The starting design is a 121-residue nanobody modelled against the bacterial transcriptional regulator YqjI.

Target sequence: MISKDLIAASSRPLILSLLSKKESYGYEIIKNIQELSDSNIIWKDGMLYPVLKKLCENGLVESEWKTIDGRKRKYYKITALGLEALRTEKSQWKIVNTTLNNIWGCSLCSD

Starting nanobody: QVQLVESGGGSVQAGGSLRLSCAASGVTISDYYMGWFRQAPGKQREFVAAILSTGDKTYYADSVKGRFTITRDNAKNTMYLQMDSLKPEDTAVYYCNAAKDIIDLGDGGYWGQGTQVTVSS

In silico complex, binder last:
């Protein structure tokens, strides 16, 4: 389990990264993040949907209602602007990682 | 002092055109990501268009693609939004925004005070 502060700081790059691979809906996003993190990142609805709302407001993500097998769900997809923002996020996370590795004297040391 | 001033708003019939300007002072717009956002009464502010600091890459909300064109003139330190084929749903206050980081467009940076656009059916 990682801290709430780190979960909050990572939520945007995680969501944009998932949506860069394919469009998705809220429950699927939560489930995929939990699976990819080996259950170290568990998002609740109250954490995810405000972030998705802000991403939509800022033009990084768009949403569309789709009906599949009689079930209506709100799908989210990354925009071209969102892909550009994701490149910036990756660069910034790389800077932090590199700085930590220089201080630690190793690349993401494992015990 | 950083100041962004929008102008060019007004009332127009559906199908008409308007050109908005965002004149900047206290910053050099070529160093910024620039964007237009709009807010209709009772609705949340929404993204309209963005232009990158490198000059030529532009981005549009799906609702305005093919109708709106964002440009900038670095010599005049001014960003523009050409709005063609206007629809009543384009009625809103339009705000310009300048941010150093693309992920801060819409959230941070500098904002203008807005200009009203009203499109009558």
């Amino acid at each position: 389990m990682i801290s709430k502060d780190l979960i909050a700081a990572s939520s945007r790059p995680l969501i944009l990264s998932l949506l860069s691979k394919k469009e998705s809906y809220g429950y699927e996003i939560i489930k995929n993040i939990q699976e990819l993190s080996d259950s170290n990142i568990i998002w609740k609805d109250g954490m995810l949907y405000p972030v998705l709302k802000k991403l939509c407001e800022n033009g990084l993500v768009e949403s569309e209602w789709k009906t599949i097998d009689g079930r209506k769900r709100k799908y989210y997809k990354i925009t071209a602007l969102g892909l550009e923002a994701l490149r910036t996020e990756k660069s910034q996370w790389k800077i932090v990682n590199t700085t930590l590795n220089n201080i630690w004297g190793c690349s993401l040391c494992s015990d | 002092q950083v100041q962004l001033v929008e102008s060019g708003g007004g009332s127009v019939q559906a199908g008409g055109s308007l050109r908005l300007s965002c004149a900047a002072s206290g910053v050099t717009i070529s160093d910024y990501y620039m964007g237009w956002f709009r807010q209709a009464p009772g609705k949340q502010r929404e993204f309209v268009a963005a232009i990158l600091s490198t000059g030529d890459k532009t981005y549009y909300a799906d609702s305005v693609k093919g109708r709106f064109t964002i440009t900038r003139d670095n010599a005049k330190n001014t960003m523009y939004l050409q709005m063609d084929s206007l629809k009543p749903e384009d009625t809103a206050v339009y705000y310009c925004n300048a941010a150093k980081d693309i992920i801060d467009l819409g959230d941070g940076g500098y904002w203008g005070q807005g200009t009203q656009v009203t499109v009558s059916s």

All structures and binding outcomes here come from computation, not measurement. Residues are numbered sequentially along each chain, without an antibody numbering scheme.

The nanobody sits on a mostly helical surface. In CDR3, Ile102 and Ile103 cover the area around target Ala85, while Asp107 pairs with target Lys54. CDR2 rests against target Ala80, Leu81 and Glu84, and framework Phe47 makes a backbone-to-backbone hydrogen bond with target Glu57. Each step mutates the current lead, the best nanobody so far.

## Step 1: CDR2 and CDR3 together

Lys57Val/Tyr59Ala/Ile102Leu/Leu105Lys alters two loops. Tyr59 lies against target Ala80 and Leu81, and Ile102 against target Leu81, Glu84 and Ala85; the other two are peripheral. With these mutations included, the binder is predicted to fall far short of the starting design.

Ala59 no longer reaches target Leu81, the pose shifts, and binder Phe47 loses its backbone bond. Removing the ring may contribute, though no mutation is tested alone.

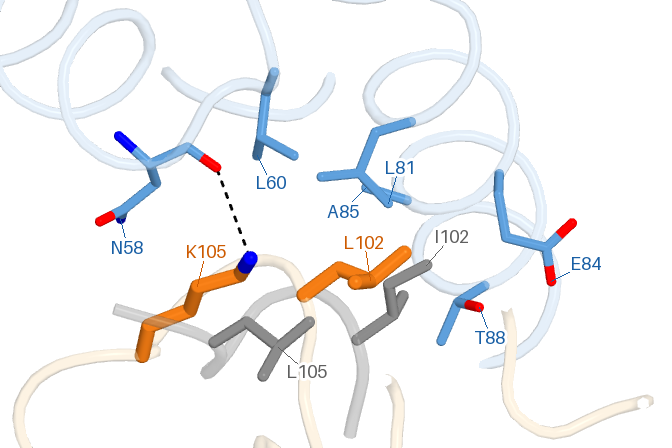
Ile102Leu/Leu105Lys near target Asn58, Leu81 and Ala85, with old side chains gray, new ones orange and target residues blue. The close-ups each come from a single predicted structure, whose polar contacts are dashed; the discussion ignores those that don't recur across predictions.

## Step 2: Four modest substitutions

In Tyr59Phe/Ile102Val/Gly106Ser/Asp107Asn, the first two positions cover target Leu81, Gly106 grazes target Asn58, and Asp107 bonds to target Lys54 and Asn58. Relative to the current lead, predicted binding deteriorates.

Ser106 gains a hydrogen bond to target Asn58, but Val102 leaves target Glu84, and neutral Asn107 trades the salt bridge for a hydrogen bond. The missing charge is one plausible cost.

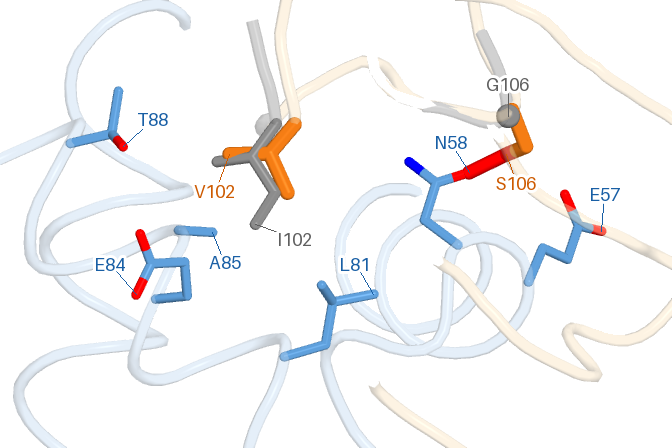
Ile102Val/Gly106Ser beside target Asn58, Leu81 and Ala85.

## Step 3: Mostly CDR2

Leu52Ile/Lys57Gln/Tyr59Thr/Leu105Phe replaces a leucine resting on target Glu84, the tyrosine over target Ala80 and Leu81, and two marginal residues. The computed verdict is strongly detrimental.

Thr59 moves to target Thr79, while Ile52 and Phe105 meet target Leu81. Binder Ile103 also loses target Ala85, suggesting a disturbance beyond the mutated sites.

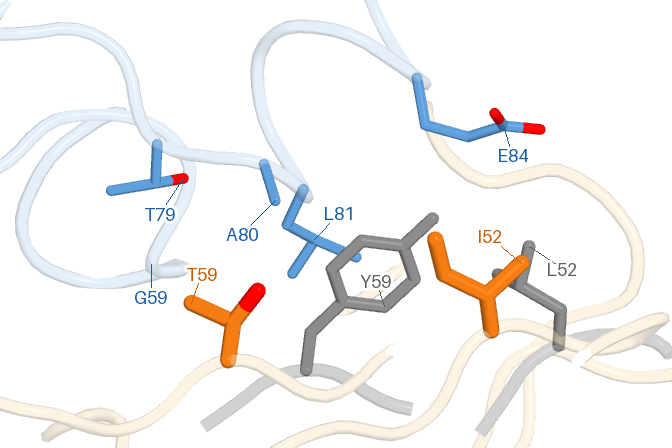
Tyr59Thr/Leu52Ile with target Thr79, Ala80, Leu81 and Glu84.

## Step 4: Serine at 101

Asp101Ser replaces a CDR3 acid that hydrogen-bonds to target Gln92. Judged against the current lead, it confers improved predicted binding and is carried forward.

Ser101 only brushes target Thr88 and Gln92, and binder Ala50 leaves target Leu81. However, binder Arg45 now bonds to target Asn58, and Ile103 reaches target Thr88. A small neutral residue may let the nanobody settle better against this acidic helix.

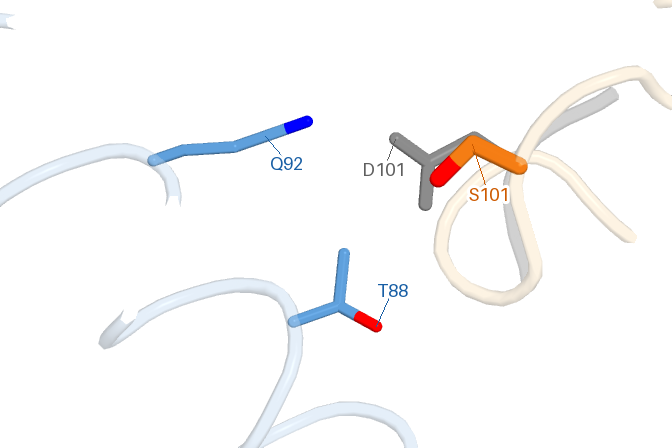
Asp101Ser beside target Thr88 and Gln92.

## Step 5: Rings and charges

Next comes Lys57Val/Tyr59Asp/Ile102Phe/Asp107Asn. Lys57 lies near target Arg87, Tyr59 and Ile102 cover target Leu81, and Asp107 pairs with target Lys54. In this variant, modelled recognition is far poorer than in the current lead.

The nanobody cannot be placed reliably, so its contacts offer no explanation.

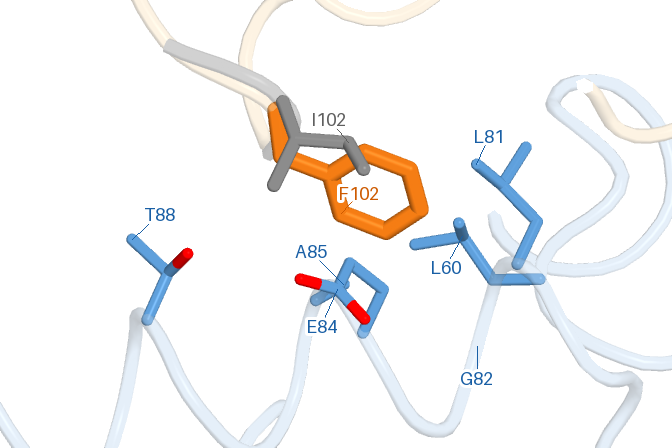
Ile102Phe, with the variant laid onto the earlier design's pose, near target Leu81, Glu84 and Ala85.

## Step 6: The isoleucine pair

Asp31Asn/Thr54Ser/Ile102Val/Ile103Leu changes two residues without steady contacts and both isoleucines over target Ala85. Ile103 also meets target Arg12, Thr88 and Glu89. Carrying this set, the binder is expected to outbind the current lead, and all four mutations stay.

Val102 adds target Thr88 to its contacts, and Leu103 adds a backbone hydrogen bond with target Arg12. Asn31 and Ser54 remain uninvolved, so a better fit of the hydrophobic pair seems the likeliest reason.

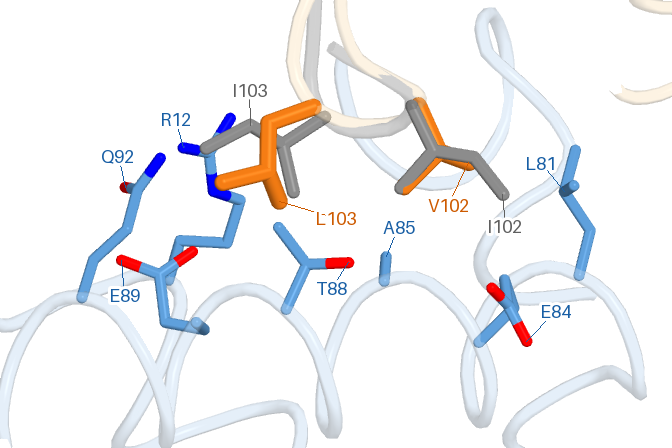
Ile103Leu/Ile102Val among target Arg12, Leu81, Ala85 and Thr88.

## Step 7: Glutamine at 59

Tyr59Gln puts a flexible amide in place of the ring over target Ala80 and Leu81. Predicted binding declines relative to the current lead.

Gln59 hydrogen-bonds to target Glu62 and the backbone of target Ala80, while binder Val102 loses target Thr88. New hydrogen bonds must repay the cost of shedding water, and these probably do not make up for the ring's packing.

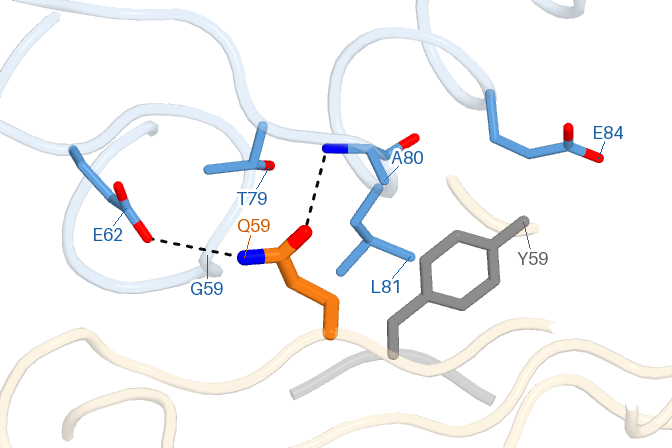
Tyr59Gln with target Glu62, Thr79, Ala80 and Leu81.

## Step 8: Asparagine at 103

Leu103Asn keeps a similar size but adds polarity against target Arg12, Ala85, Thr88 and Glu89. The prediction finds it detrimental.

Asn103 keeps the backbone bond with target Arg12 but stops packing against it, and binder Val102 loses target Thr88. Even charged residues have nonpolar stems, which leucine probably covers better.

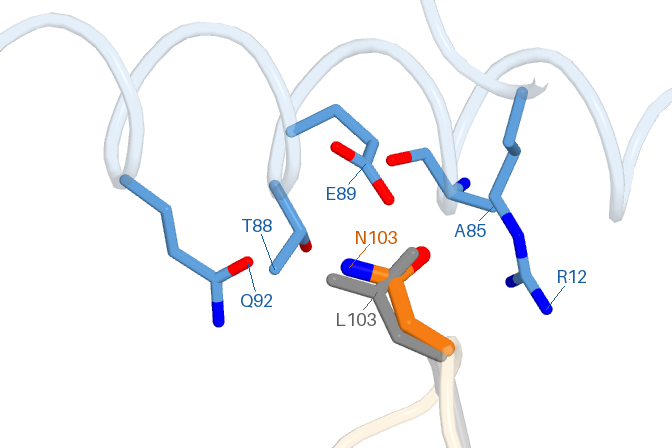
Leu103Asn beside target Arg12, Ala85, Thr88 and Glu89.

## Step 9: Aspartate at 102

Val102Asp introduces an acid where valine nestles among target Leu81, Glu84, Ala85 and Thr88. Compared with the current lead, it gives diminished computed binding.

Asp102 hydrogen-bonds to target Thr88, but gives up the packing and sits near the negative charge of target Glu84. Both lost hydrophobic contact and repulsion likely matter.

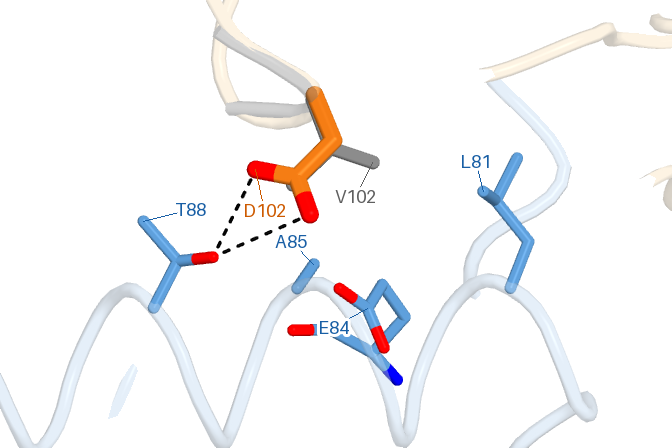
Val102Asp among target Leu81, Glu84, Ala85 and Thr88.

## Step 10: Two phenylalanines

Tyr59Phe/Ser101Asp/Leu105Ile/Asp107Phe changes the ring over target Leu81, two residues in light contact, and the partner of target Lys54. Predicted recognition is poorer than in the current lead.

Asp101 regains its bond to target Gln92, and binder Lys57 pairs with target Glu84. Phe107 lies against target Lys54 and Asn58 but bonds to neither. That loss and the reversal of step 4 could both contribute.

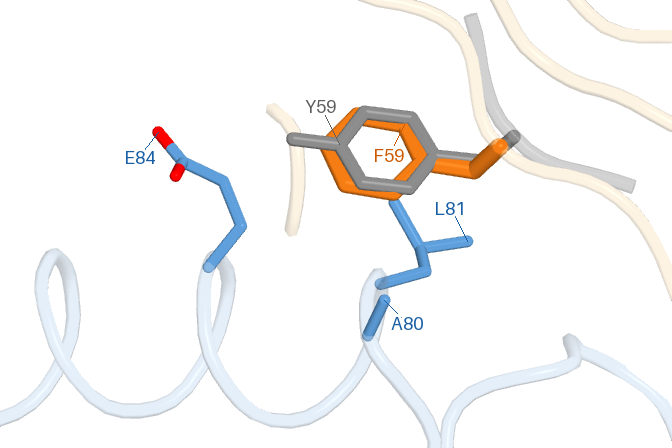
Tyr59Phe beside target Ala80, Leu81 and Glu84.

## Step 11: All three loops

In Tyr33Trp/Leu52Asn/Lys57Ser/Asp107Glu, the old Tyr33 and Lys57 lack steady contacts, Leu52 touches target Glu84, and Asp107 bonds to target Lys54 and Asn58. With these mutations, the binder is predicted to outperform the current lead, which it replaces.

Trp33 takes over target Glu84 as Asn52 lets go, Glu107 preserves both polar bonds, and binder Ala50 returns to target Leu81. The larger ring or longer acid may help, but their effects cannot be separated.

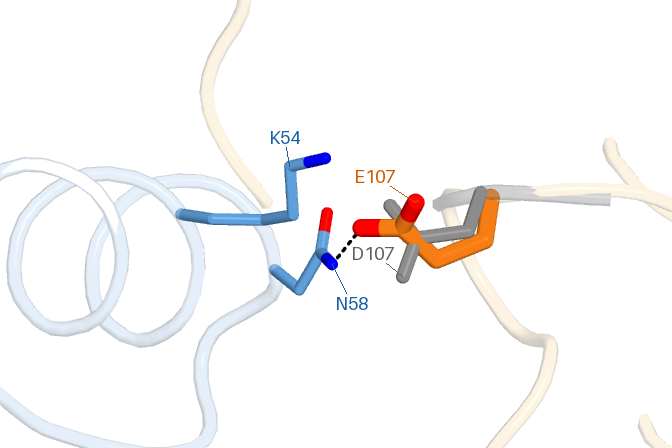
Asp107Glu with target Lys54 and Asn58.

## Step 12: Tryptophan and polar side chains

Tyr59Trp/Val102Ser/Leu103Gln/Gly106Thr replaces three residues lining the target helix from Ala80 to Glu89, plus the glycine near target Asn58. Modelled binding drops sharply relative to the current lead.

Trp59 and Gln103 retain their predecessors' packing partners, and Thr106 bonds to target Asn58, but Ser102 only skims the surface. As in steps 8 and 9, polar residues seem ill suited to 102 and 103.

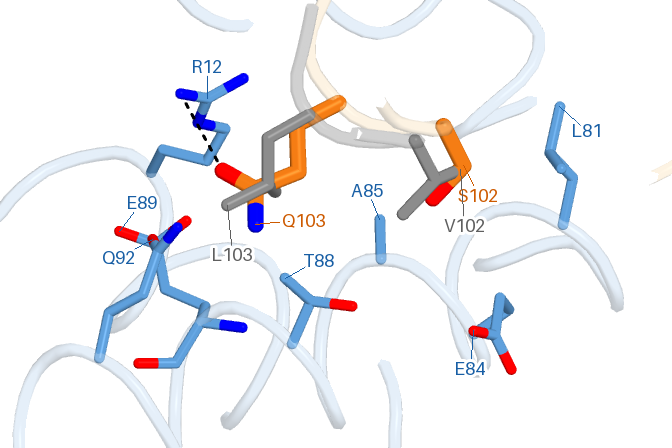
Leu103Gln/Val102Ser near target Arg12, Leu81, Ala85 and Glu89.

## Step 13: Isoleucines in CDR2

Ala50Ile/Tyr59Ile/Leu103Glu/Leu105Gln alters two residues on target Leu81, the leucine against target Arg12 and Glu89, and one grazing target Asn58. The computed effect is severely detrimental.

No dependable pose emerges, so crowding at 50 and repulsion between Glu103 and target Glu89 remain conjectures.

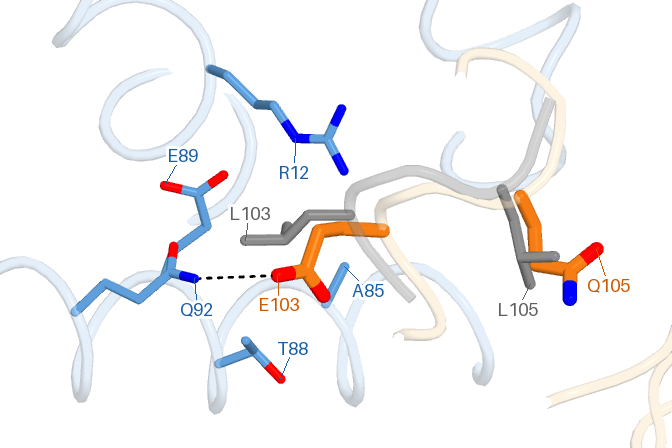
Leu103Glu/Leu105Gln with target Arg12, Ala85 and Glu89.

## Step 14: Beta-branched side chains

In Trp33Ile/Ala50Thr/Leu103Val/Leu105Ile, the outgoing residues touch target Glu84, Leu81, Arg12 and, faintly, Asn58, respectively. Judged against the current lead, the set confers much weaker predicted binding.

Ile33 has no steady contact, Val103 bonds to target Arg12 through the backbone without packing against it, and binder Asp62 parts from target Glu62. The smaller side chains at 33 and 103 may lack reach.

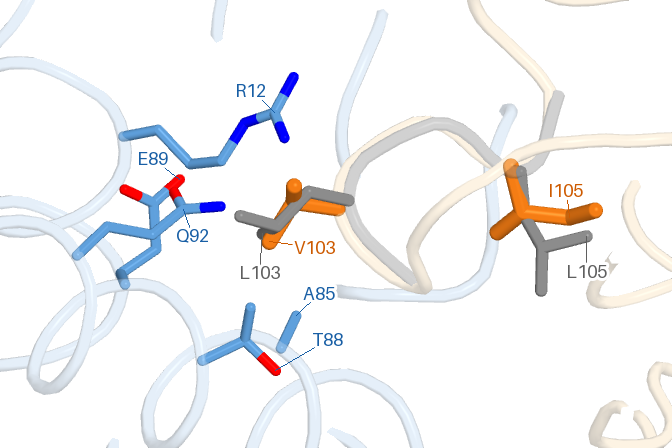
Leu103Val/Leu105Ile near target Arg12, Thr88 and Glu89.

## Step 15: Relocating an acid

Ala50Phe/Val102Gln/Leu103Glu/Glu107Thr changes the alanine on target Leu81, the pair over target Ala85, and the partner of target Lys54. Recognition is predicted to be far poorer than in the current lead.

The binder's placement is too uncertain for contacts to be read, though removing the hydrophobic pair and the acid at 107 together is plausibly costly.

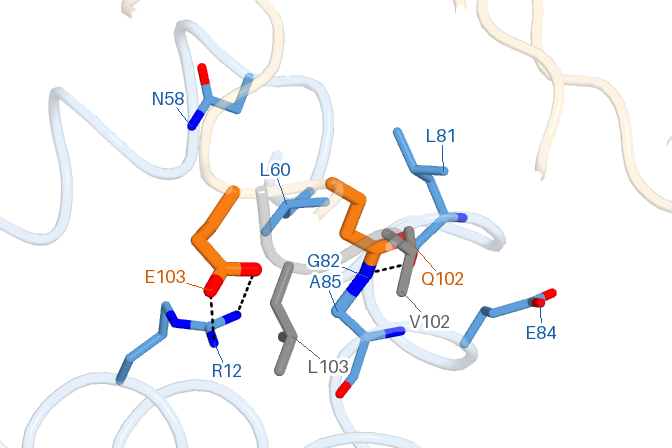
Val102Gln/Leu103Glu with target Arg12, Leu81, Glu84 and Ala85.

## Step 16: Smaller side chains along the helix

Tyr59Leu/Val102Ala/Leu103Thr/Leu105Met shrinks two residues on target Leu81 and one on target Arg12, and alters the leucine near target Asn58. With this set, the binder is expected to trail the current lead by a wide margin.

Met105 reaches target Leu81, but Leu59 and Ala102 leave it, and neither Ala102 nor Thr103 covers target Ala85. Binder Phe47 also loses its backbone bond, suggesting that thinner packing unsettles the framework too.

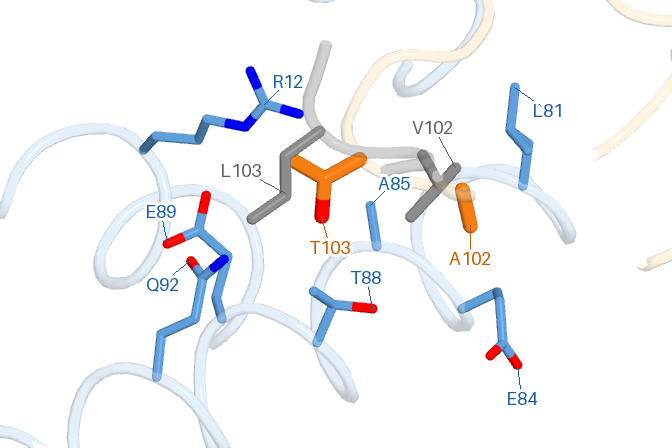
Leu103Thr/Val102Ala among target Arg12, Glu84, Ala85 and Thr88.

## What the target wants

The best design is the lead from step 11, predicted to bind far better than the start. It carries Asp31Asn/Tyr33Trp/Leu52Asn/Thr54Ser/Lys57Ser/Asp101Ser/Ile102Val/Ile103Leu/Asp107Glu, and its interface is modelled with confidence.

Final sequence: QVQLVESGGGSVQAGGSLRLSCAASGVTISNYWMGWFRQAPGKQREFVAAINSSGDSTYYADSVKGRFTITRDNAKNTMYLQMDSLKPEDTAVYYCNAAKSVLDLGEGGYWGQGTQVTVSS

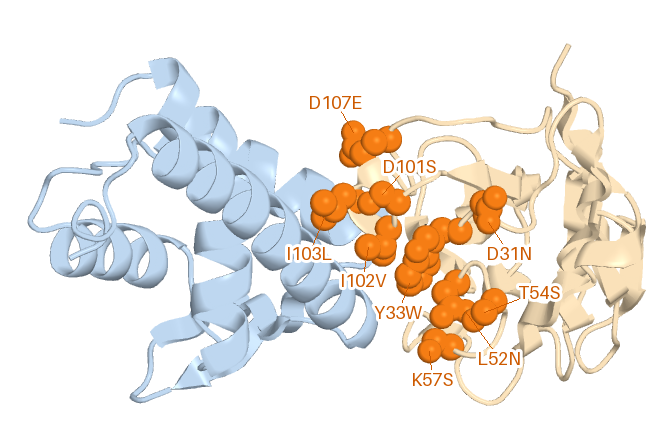
The whole final complex, with the target pale blue, the binder pale orange and side chains that differ from the start as orange spheres.

The predictions favor medium-sized hydrophobic residues at binder positions 102 and 103: valine over target Leu81 and Ala85, and leucine reaching target Arg12 and Glu89. They prefer serine to aspartate at 101, and tyrosine to glutamine at 59, over target Ala80 and Leu81.

With less certainty, because the evidence comes from combined mutations, they favor an acid at 107 for target Lys54 and Asn58, tryptophan at 33 against target Glu84, and a small residue at 50. The best design also preserves the backbone bond from binder Phe47 to target Glu57.

The predictions argue against polar or acidic residues at 102 and 103, and against removing the ring at 59. On this surface, extra hydrogen bonds do not appear to compensate for lost nonpolar packing.